Supplementary Note: sequence variants of an 83-residue minibinder against a bacterial NAD(+) diphosphatase

Isoleucine I131, the last residue of the target sequence shown here, forms the exposed end of a greasy strip that continues through I130 and L126 to F81. The target is NAD(+) diphosphatase from Eubacteriales, an enzyme that hydrolyses NAD; the sequence may be one domain of it. Beside the strip lie a positive charge, R59, and a more polar edge containing E11 and N13.

Target sequence: MPVVEVLVVNEFNEILLLKQNYISEKKWTVVSGYMVEGETVEEAVAREVKEETGQIVYRCQYVSSYYFEPKQLIMIGFIAFVKKSQFADSDEVDDLKWYKIDEVEEVIARENNCSGMHFDMCKHFLENTII

The starting binder was a small helical protein.

Starting design: SALREYLRKYFKDEKKFEEFMKKLEENLEKLAKNPNLTEDDIETFAILSGLAVNMYLDKPGERKQIPADELAAAVREIIRKLR

Predicted starting complex, target first:
């Protein structure tokens, strides 16, 4: 099944990043997860964001899809918009944090991880489609 | 425009500001000319424009971020005037 990866943004333009307890990386990642059968990609985005973080997606924007060769996964990338709310705990997530946009590059995971590429693709999308 | 006056205080470099505003205003005009736009399309573009503005602004660290809802509201008003 394809994987959705989601740049979660709140009304203050902060980016939600997370650390997962089964990843030994010292860096932060975006929300991601496998689609399940019977849902649309938009439904998968909303479900993964809620399950991992407790945030409620009210709007999402498709950005791009690609093949992530190191893990042989089809990635479907989105920007998702939420109203900032309290985090819900998840057994998979060690920490959740809102980052200002200009802080993201220093902390986002890039080695053997799709998060940095997705962030770059979101920036590219915004630069070419909006400004 | 009202959006231009609002955003100027968040830029240090006048050349960067003028280049940015030219691109933003051109894209808003293209959007406004689309007769098939729904209110949902306008809201989506306004929110994305707010995010894009904040990603384009100055260097990391002490950079202030513009409230996203204020940017979205300003963009919505410009689109309404242009349609």
């Amino acid at each position: 099944m394809p994987v959705v990866e989601v740049l979660v943004v709140n009304e203050f333009n902060e980016i939600l990043l997370l650390k997962q307890n089964y990843i030994s990386e010292k860096k932060w990642t975006v929300v991601s997860g496998y689609m399940v059968e019977g849902e649309t990609v938009e439904e998968a985005v909303a479900r993964e964001v809620k399950e991992e973080t407790g945030q409620i997606v009210y709007r999402c924007q498709y950005v791009s899809s690609y093949y992530f060769e190191p893990k042989q996964l089809i990635m479907i990338g989105f920007i998702a918009f939420v109203k900032k709310s309290q985090f819900a705990d998840s057994d998979e997530v060690d920490d959740l944090k809102w980052y200002k946009i200009d802080e993201v590059e220093e902390v986002i995971a890039r080695e053997n991880n799709c998060s940095g590429m997705h962030f770059d693709m979101c920036k590219h999308f915004l630069e070419n489609t909006i400004i | 425009s009202a959006l231009r006056e609002y955003l100027r205080k968040y830029f240090k470099d006048e050349k960067k500001f003028e280049e940015f505003m030219k691109k933003l205003e051109e894209n808003l005009e293209k959007l406004a000319k689309n007769p098939n736009l729904t209110e949902d399309d306008i809201e989506t573009f306004a929110i994305l424009s707010g995010l894009a503005v904040n990603m384009y602004l100055d260097k990391p660290g002490e950079r202030k971020q513009i409230p996203a809802d204020e940017l979205a509201a300003a963009v919505r008003e410009i689109i309404r005037k242009l349609r």

In its modelled complex, binder helix 3 crossed the site. L48 and L51 covered the greasy centre, M55 lay against target I101, F119, K123 and L126, and D40 paired with target R59. Helix 2 supplied K23 and L24 against target I131, while A68 at helix 4 shared a backbone hydrogen bond with target E11. All structures and outcomes below were computed by a structure prediction model, and no experiment has tested them. Each variant was compared with the working design, meaning the best-ranked sequence so far.

Variant 1. L24D, N27F, L51P and R63N were introduced together. Predicted binding was greatly reduced, and the working design stayed as it was. L24 had rested on target I131, N27 had hydrogen-bonded to the backbone of I130, and L51 had filled the space between V9, N13, I79, F81 and L126. The model found no reliable placement for the variant. Proline tends to break helices, so L51P may have disturbed helix 3, but the four mutations cannot be separated.

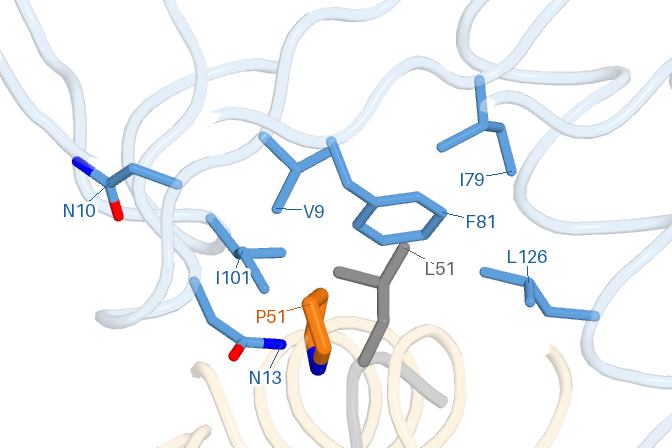
Close-up of L51P, with the variant laid onto the earlier design's pose: old side chain gray, new one orange, and target residues V9, N10, N13, I79, F81, I101 and L126 blue. The close-ups each come from a single predicted structure, whose polar contacts are dashed; a bond that most other predictions lack is treated as absent in the text.

Variant 2. The mutations were E43F, L51I, A52V and A68P. Together they were predicted to be strongly damaging, and none was kept. E43 had lain against target R59, L51 in the greasy centre, A52 against L126, I130 and I131, and A68 beside E11. No dependable complex was returned. Proline lacks the backbone hydrogen of other residues, so A68P may have cost the backbone bond to E11; the milder changes at 51 and 52 remain unjudged.

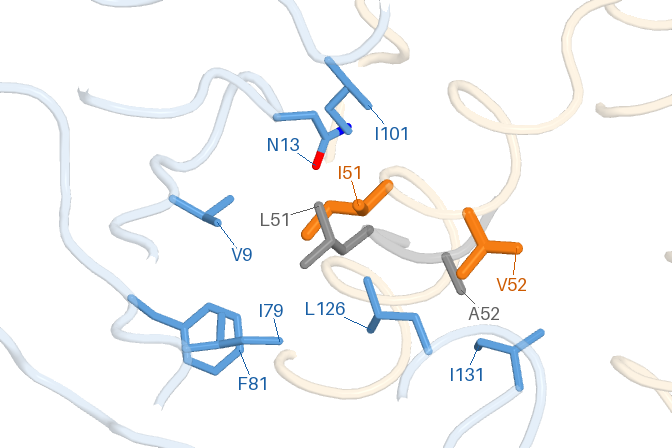
Close-up of L51I and A52V with target residues V9, N13, I79, F81, I101, L126 and I131.

Variant 3. E43F was paired with M55K. The pair was a poorer predicted binder, and the working design was retained. F43 lay against target E11, Y58 and K83, while K55 gave up the greasy contacts of M55 for E127 and hydrogen bonds to the backbone of E127 and I131. The whole pose shifted: D40 moved its salt bridge from R59 to K83, and D41 took over R59. Placing a charge where methionine had met I101, F119 and L126 probably contributed.

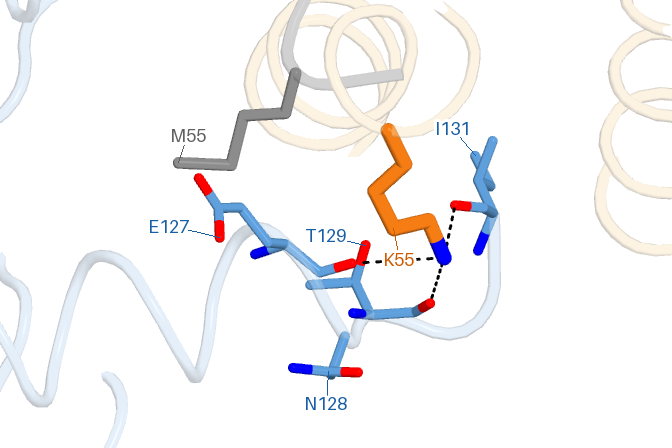
Close-up of M55K, with the old binder laid onto the new pose, and target residues E127, N128, T129 and I131.

Variant 4. Two neighbours near the end of helix 3 were changed, M55L and Y56L. Predicted binding was improved, and both mutations entered the working design. L55 kept target I101, F119 and K123 but lost L126, which L56 now reached along with E127 and I131. N27 gained a hydrogen bond to the backbone of T129, whereas backbone bonds from D40 to R59 and from G50 to N13 disappeared. Compact, greasy leucines appear to suit this end of the site, though the two were not tested apart.

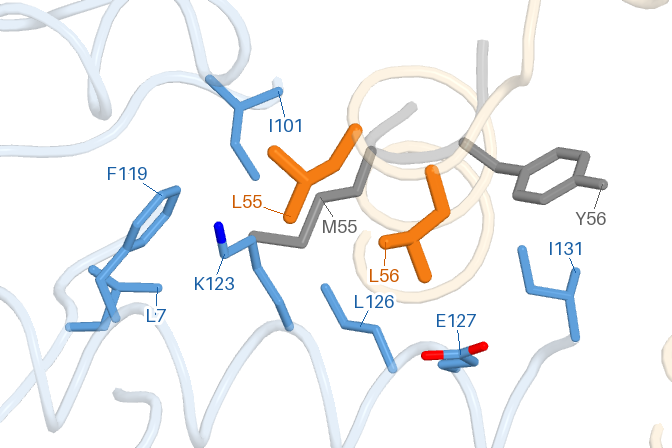
Close-up of M55L and Y56L with target residues L7, I101, F119, K123, L126, E127 and I131.

Variant 5. E43M and T44A followed, in the middle of helix 3. The combination was predicted to boost binding and was carried forward. E43 had formed a salt bridge with target K83; M43 only grazed E11 and Y58. A44 kept the contacts of T44 with R59 and F81 but not Y58. Elsewhere, I47 reached N10 and A68 settled against E11. The lost salt bridge was evidently affordable in this pairing, perhaps because such surface charges also interact well with water.

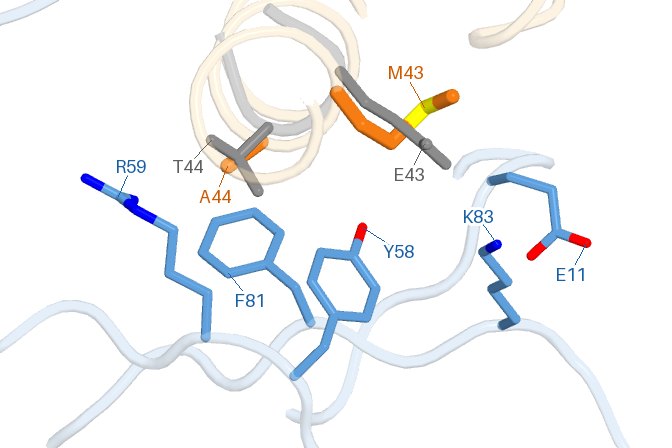
Close-up of T44A and E43M with target residues E11, Y58, R59, F81 and K83.

Variant 6. G50P and L51F altered adjacent positions in helix 3. This variant scored far below the working design, which was left unchanged. G50 had sat close to target N13, and L51 had covered N13, I101 and L126. The model gave no credible arrangement for the pair. A proline within the helix is a likely source of trouble, but the larger phenylalanine next to it could also have contributed.

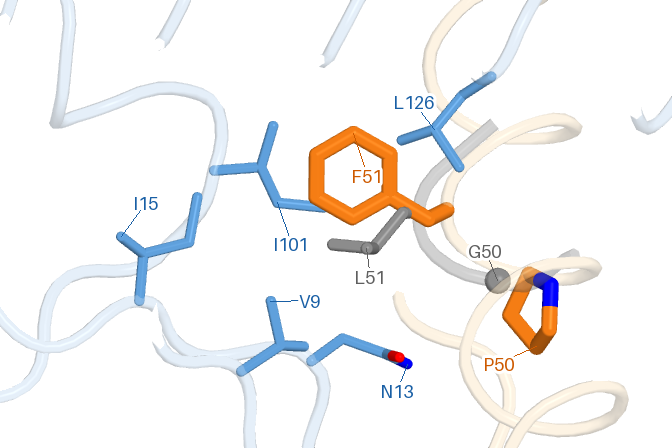
Close-up of L51F and G50P with target residues V9, N13, I15, I101 and L126.

Variant 7. D40N removed a charge from helix 3, and Q65E added one in the loop before helix 4. Predicted binding was essentially unchanged, so neither mutation was adopted. N40 stayed against target Y58 just as D40 had. E65 turned the contact of Q65 with K100 into a salt bridge, as opposite charges allow, yet this brought no visible benefit in the prediction.

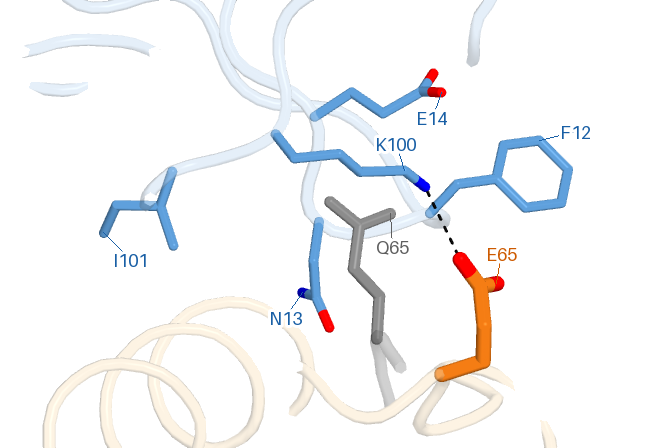
Close-up of Q65E with target residues F12, N13, E14, K100 and I101.

Variant 8. Four mutations were combined: F45M, I47N, L55Y and D69G. The result was a far poorer predicted binder, and all four were dropped. I47 had rested against target V9, N10, E11 and F81; N47 kept F81, with a side-chain hydrogen bond to the backbone of N10 and a backbone bond to N13. Y55 exchanged F119 for E127, and A52 lost I131. M45 and G69 made little or no contact. Polar asparagine in a largely greasy spot is a plausible cause, but not an isolated one.

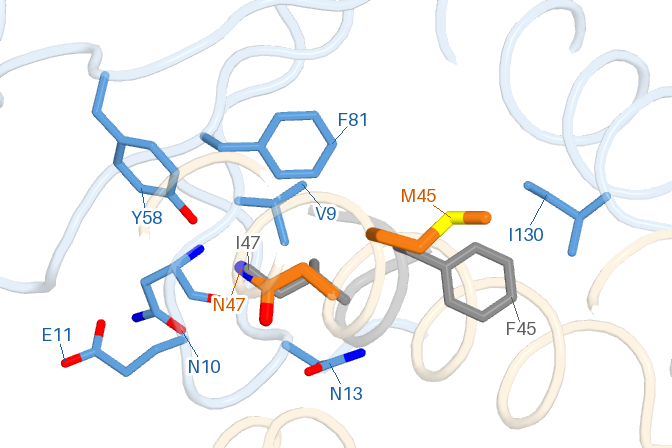
Close-up of I47N and F45M with target residues V9, N10, E11, N13, Y58, F81 and I130.

Variant 9. A44K, L48F and R63K were made together. They were predicted to diminish binding severely, and the working design stood. K44 still touched target R59 and F81 and hydrogen-bonded to Q61, but it brought a second positive charge close to R59. F48 gained Q61 and I79 while losing I130, and K63 lost the salt bridge R63 had made with D102. Repulsion between K44 and R59 may have weighed most, though the test does not show it.

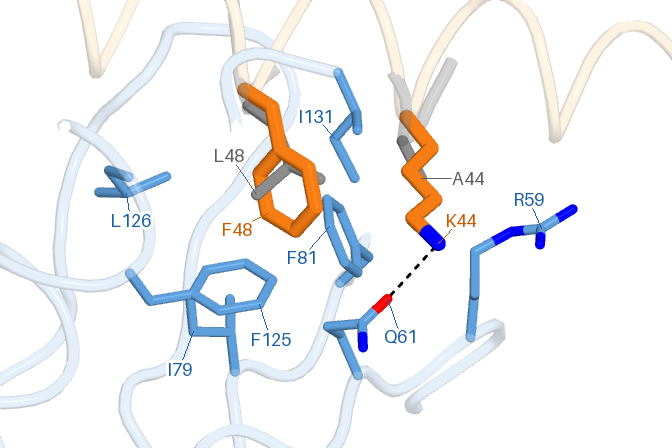
Close-up of L48F and A44K with target residues R59, Q61, I79, F81, F125, L126 and I131.

Variant 10. L24F, D40N and V75I spanned helices 2, 3 and 4. The trio scored above the working design and was incorporated. N40 remained against target Y58, as D40 had, while positions 24 and 75 made no lasting target contact before or after. Binder R63 gained K100 and a salt bridge with E103. The contacts do not show which mutation was responsible, or how the changes would have led to the new R63 contacts.

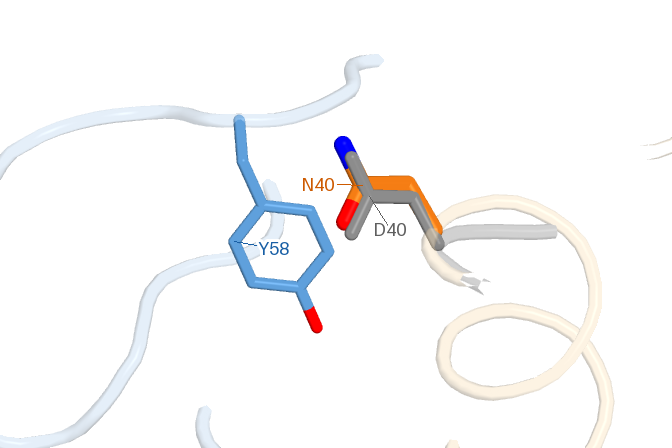
Close-up of D40N with target residue Y58.

Variant 11. K23R changed helix 2 and D41Y changed helix 3. Together they were predicted to be highly damaging, and neither was retained. K23 had rested on target I130 and I131, and D41 had formed a salt bridge with R59. The model could not place the variant with confidence. Tyrosine carries no negative charge to pair with R59, which makes D41Y the likelier culprit, since K23R preserves charge.

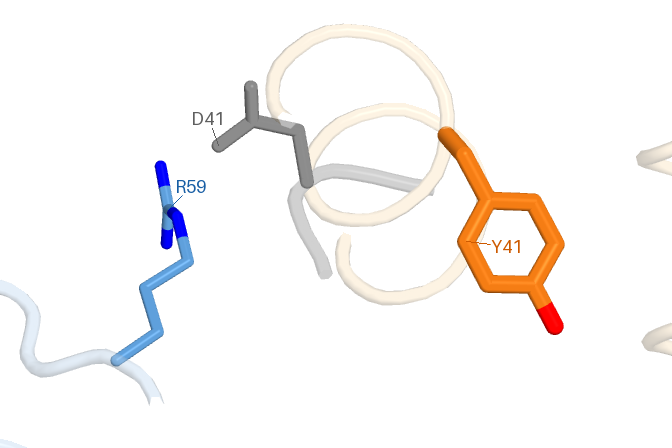
Close-up of D41Y, with the variant laid onto the earlier design's pose, and target residue R59.

Variant 12. E39D shortened an acidic side chain on helix 3, and L57N replaced a greasy loop residue with a polar one. The pair was predicted to be tolerated, with no meaningful change, and was not carried forward. Position 39 touched nothing on the target in either version. N57 lost the contact of L57 with target I131, and R63 let go of K100 and E103. These losses at the rim seem to have mattered little.

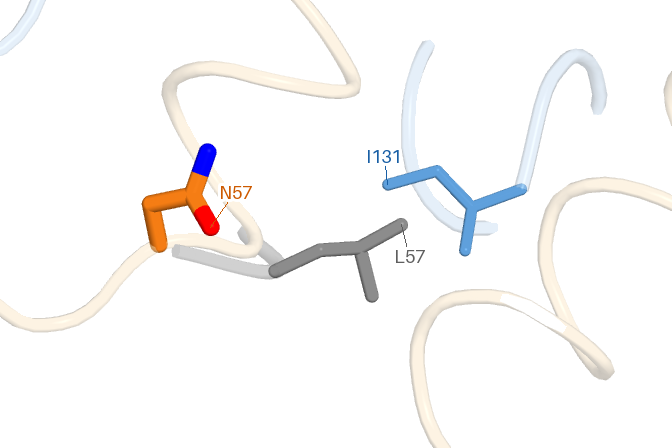
Close-up of L57N with target residue I131.

Variant 13. Helix 3 received M43Y, A44R, L48F and G50T at once. Predicted binding fell sharply, and the working design was kept. M43 had brushed target Y58, A44 had rested on R59 and F81, L48 had covered F81, F125, L126 and I130, and G50 had lain near N13. No convincing complex emerged. R44 would have put like charge beside R59, one probable problem among several.

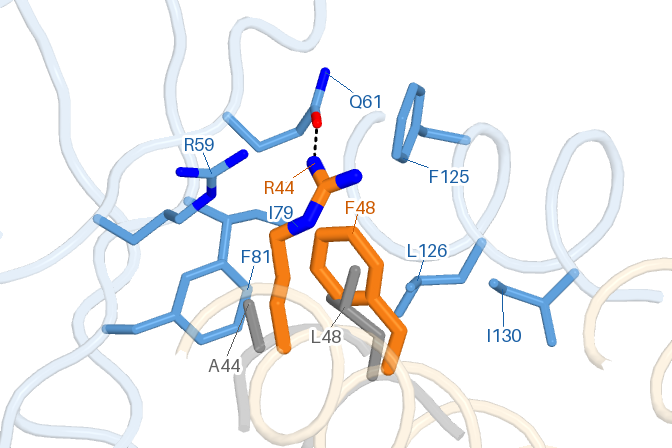
Close-up of L48F and A44R with target residues R59, Q61, I79, F81, F125, L126 and I130.

Variant 14. K59E and R63K changed two basic loop residues. The outcome was level with the working design, and the mutations were set aside. K59 had paired with target D102, a contact that E59, now of the same charge, did not make. K63 touched D102 but lost K100 and the salt bridge R63 had formed with E103. Apparently these ionic contacts at the edge contributed little to the prediction.

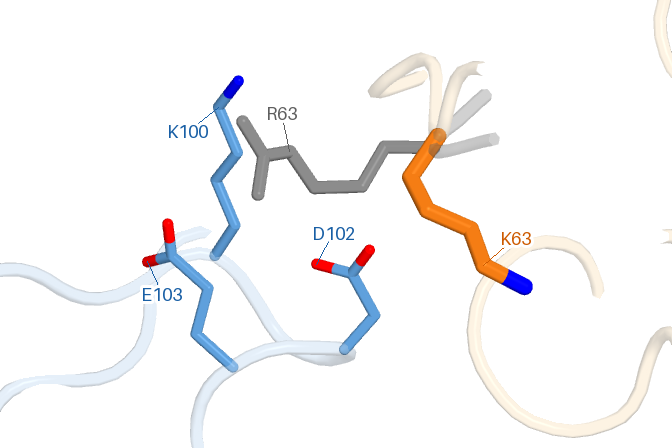
Close-up of R63K with target residues K100, D102 and E103.

Variant 15. N27L on helix 2 was joined by S49Y on helix 3. The double variant was predicted to be disadvantageous and was not adopted. Y49 gained packing against target I130 and a hydrogen bond to its backbone, and K23 bonded to the backbone of I131. Against that, L27 lost the light contacts of N27 with T129 and I130, L48 lost F125, and R63 lost K100 and E103. The bulk of tyrosine may have disturbed its surroundings.

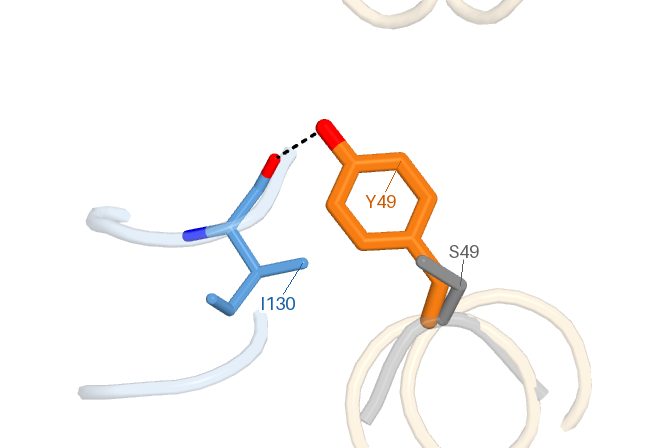
Close-up of S49Y with target residue I130.

Variant 16. N27Y, N40L, D41I and L57F replaced residues on helix 2, helix 3 and the following loop. This was a much poorer predicted binder, and the working design was unaltered. N27 had touched target T129 and I130, N40 had rested on Y58, D41 had paired with R59, and L57 had covered I131. The model reached no settled pose. Isoleucine cannot replace the charge pairing with R59, a likely but unisolated part of the loss.

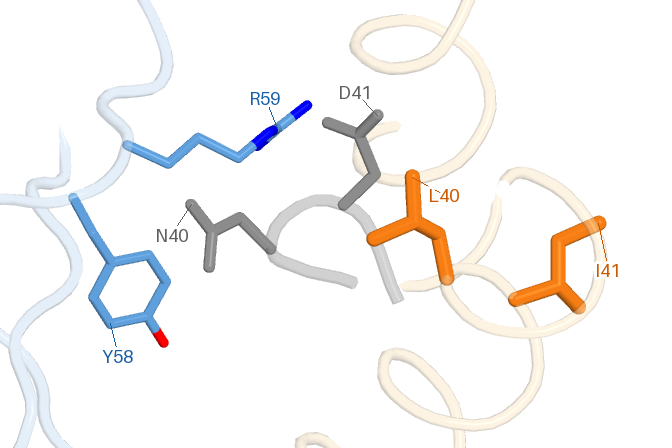
Close-up of N40L and D41I, with the variant laid onto the earlier design's pose, and target residues Y58 and R59.

Variant 17. N40M, L48V, G50Y and Q65I were combined. Predicted binding was drastically reduced, and none was kept. M40 held on to target Y58 and Y50 packed against N13, but V48 lost F125, and I65 gave up hydrogen bonds to K100 and the backbone of F12. A52 lost both I130 and I131, and L56 lost I131. Tyrosine is far larger than glycine, so Y50 may have pushed helix 3 away from the greasy strip.

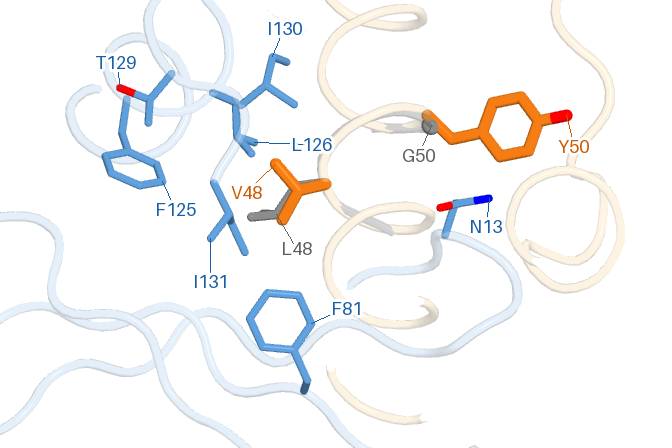
Close-up of L48V and G50Y with target residues N13, F81, F125, L126, T129, I130 and I131.

Variant 18. E39D and L57N returned, now with Q65E. Predicted binding was again about the same, and the working design did not change. E65 exchanged the hydrogen bonds of Q65 to target K100 and the backbone of F12 for a salt bridge with K100. N57 again missed I131, and R63 lost E103. Since E39D and L57N had also been neutral without Q65E, the charge at 65 seems to have added little.

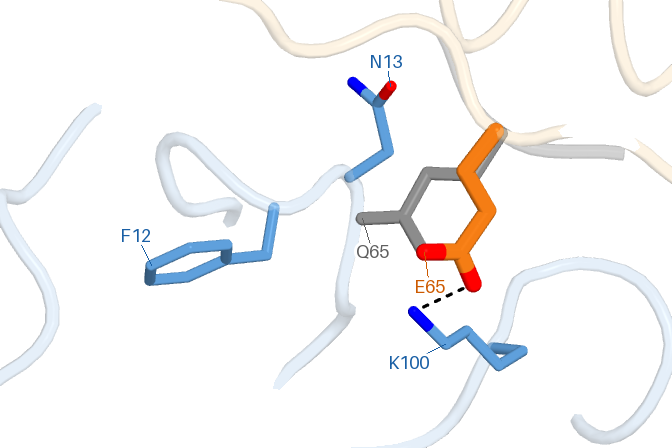
Close-up of Q65E with target residues F12, N13 and K100.

Variant 19. L57N and Q65E were combined with A74L and K81E on helix 4. The set was predicted to be advantageous and joined the working design. N57 no longer reached target I131, E65 only skimmed K100, and R63 lost K100 and E103. Positions 74 and 81 met nothing on the target before or after. The contacts therefore do not explain the gain. As L57N and Q65E had been neutral in earlier sets, A74L, K81E or the combination may be responsible.

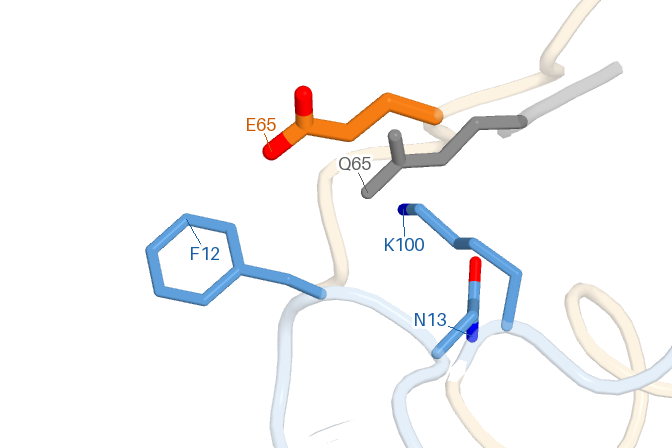
Close-up of Q65E with target residues F12, N13 and K100.

The last working design was the best of the series, and its predicted binding was far better than that of the start.

Final design: SALREYLRKYFKDEKKFEEFMKKFEENLEKLAKNPNLTENDIMAFAILSGLAVNLLNDKPGERKEIPADELAALIREIIRELR

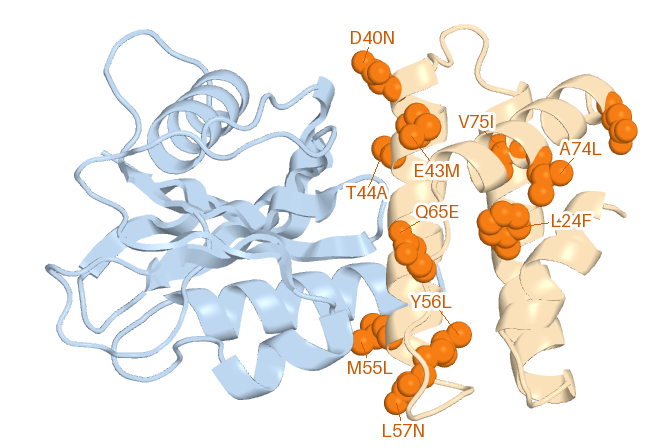
The whole final complex, with the target pale blue, the binder pale orange, and the side chains that differ from the start shown as orange spheres.

For this target, the predictions favor a binder helix that lays greasy side chains along F81, L126, I130 and I131. In the final model, L48 and L51 hold the centre, I47 covers V9 and F81, and L55 and L56 extend the contact towards I101 and I131. Leucine at 48 and 51 is the safest choice: every set that replaced either one was predicted to be much worse, although always alongside other mutations. At 55, leucine appeared in an improved pair, whereas lysine and tyrosine appeared in weaker sets.

Next to target R59, the predictions favor a negative charge at 41 and a small, uncharged residue at 44. Both sets that removed D41 and both that put a positive charge at 44 fared far worse. Position 40 accepted asparagine, which in the final model hydrogen-bonds to the backbone of Y58. Position 50 is best left as glycine, since proline, threonine and tyrosine all came with large predicted losses. Asparagine at 27 also looks worth keeping, as its three greasy or aromatic replacements all sat in weaker variants.

The rim is more forgiving. L57N, Q65E, K59E and R63K all appeared in sets with unchanged predicted binding, so a salt bridge there should not be assumed to help. What to avoid is proline within the contacting helices, polar or charged groups facing the greasy strip, and bulk where helix 3 runs close to N13. Most of these lessons come from combined mutations, so they are best used as starting points for single-mutation tests.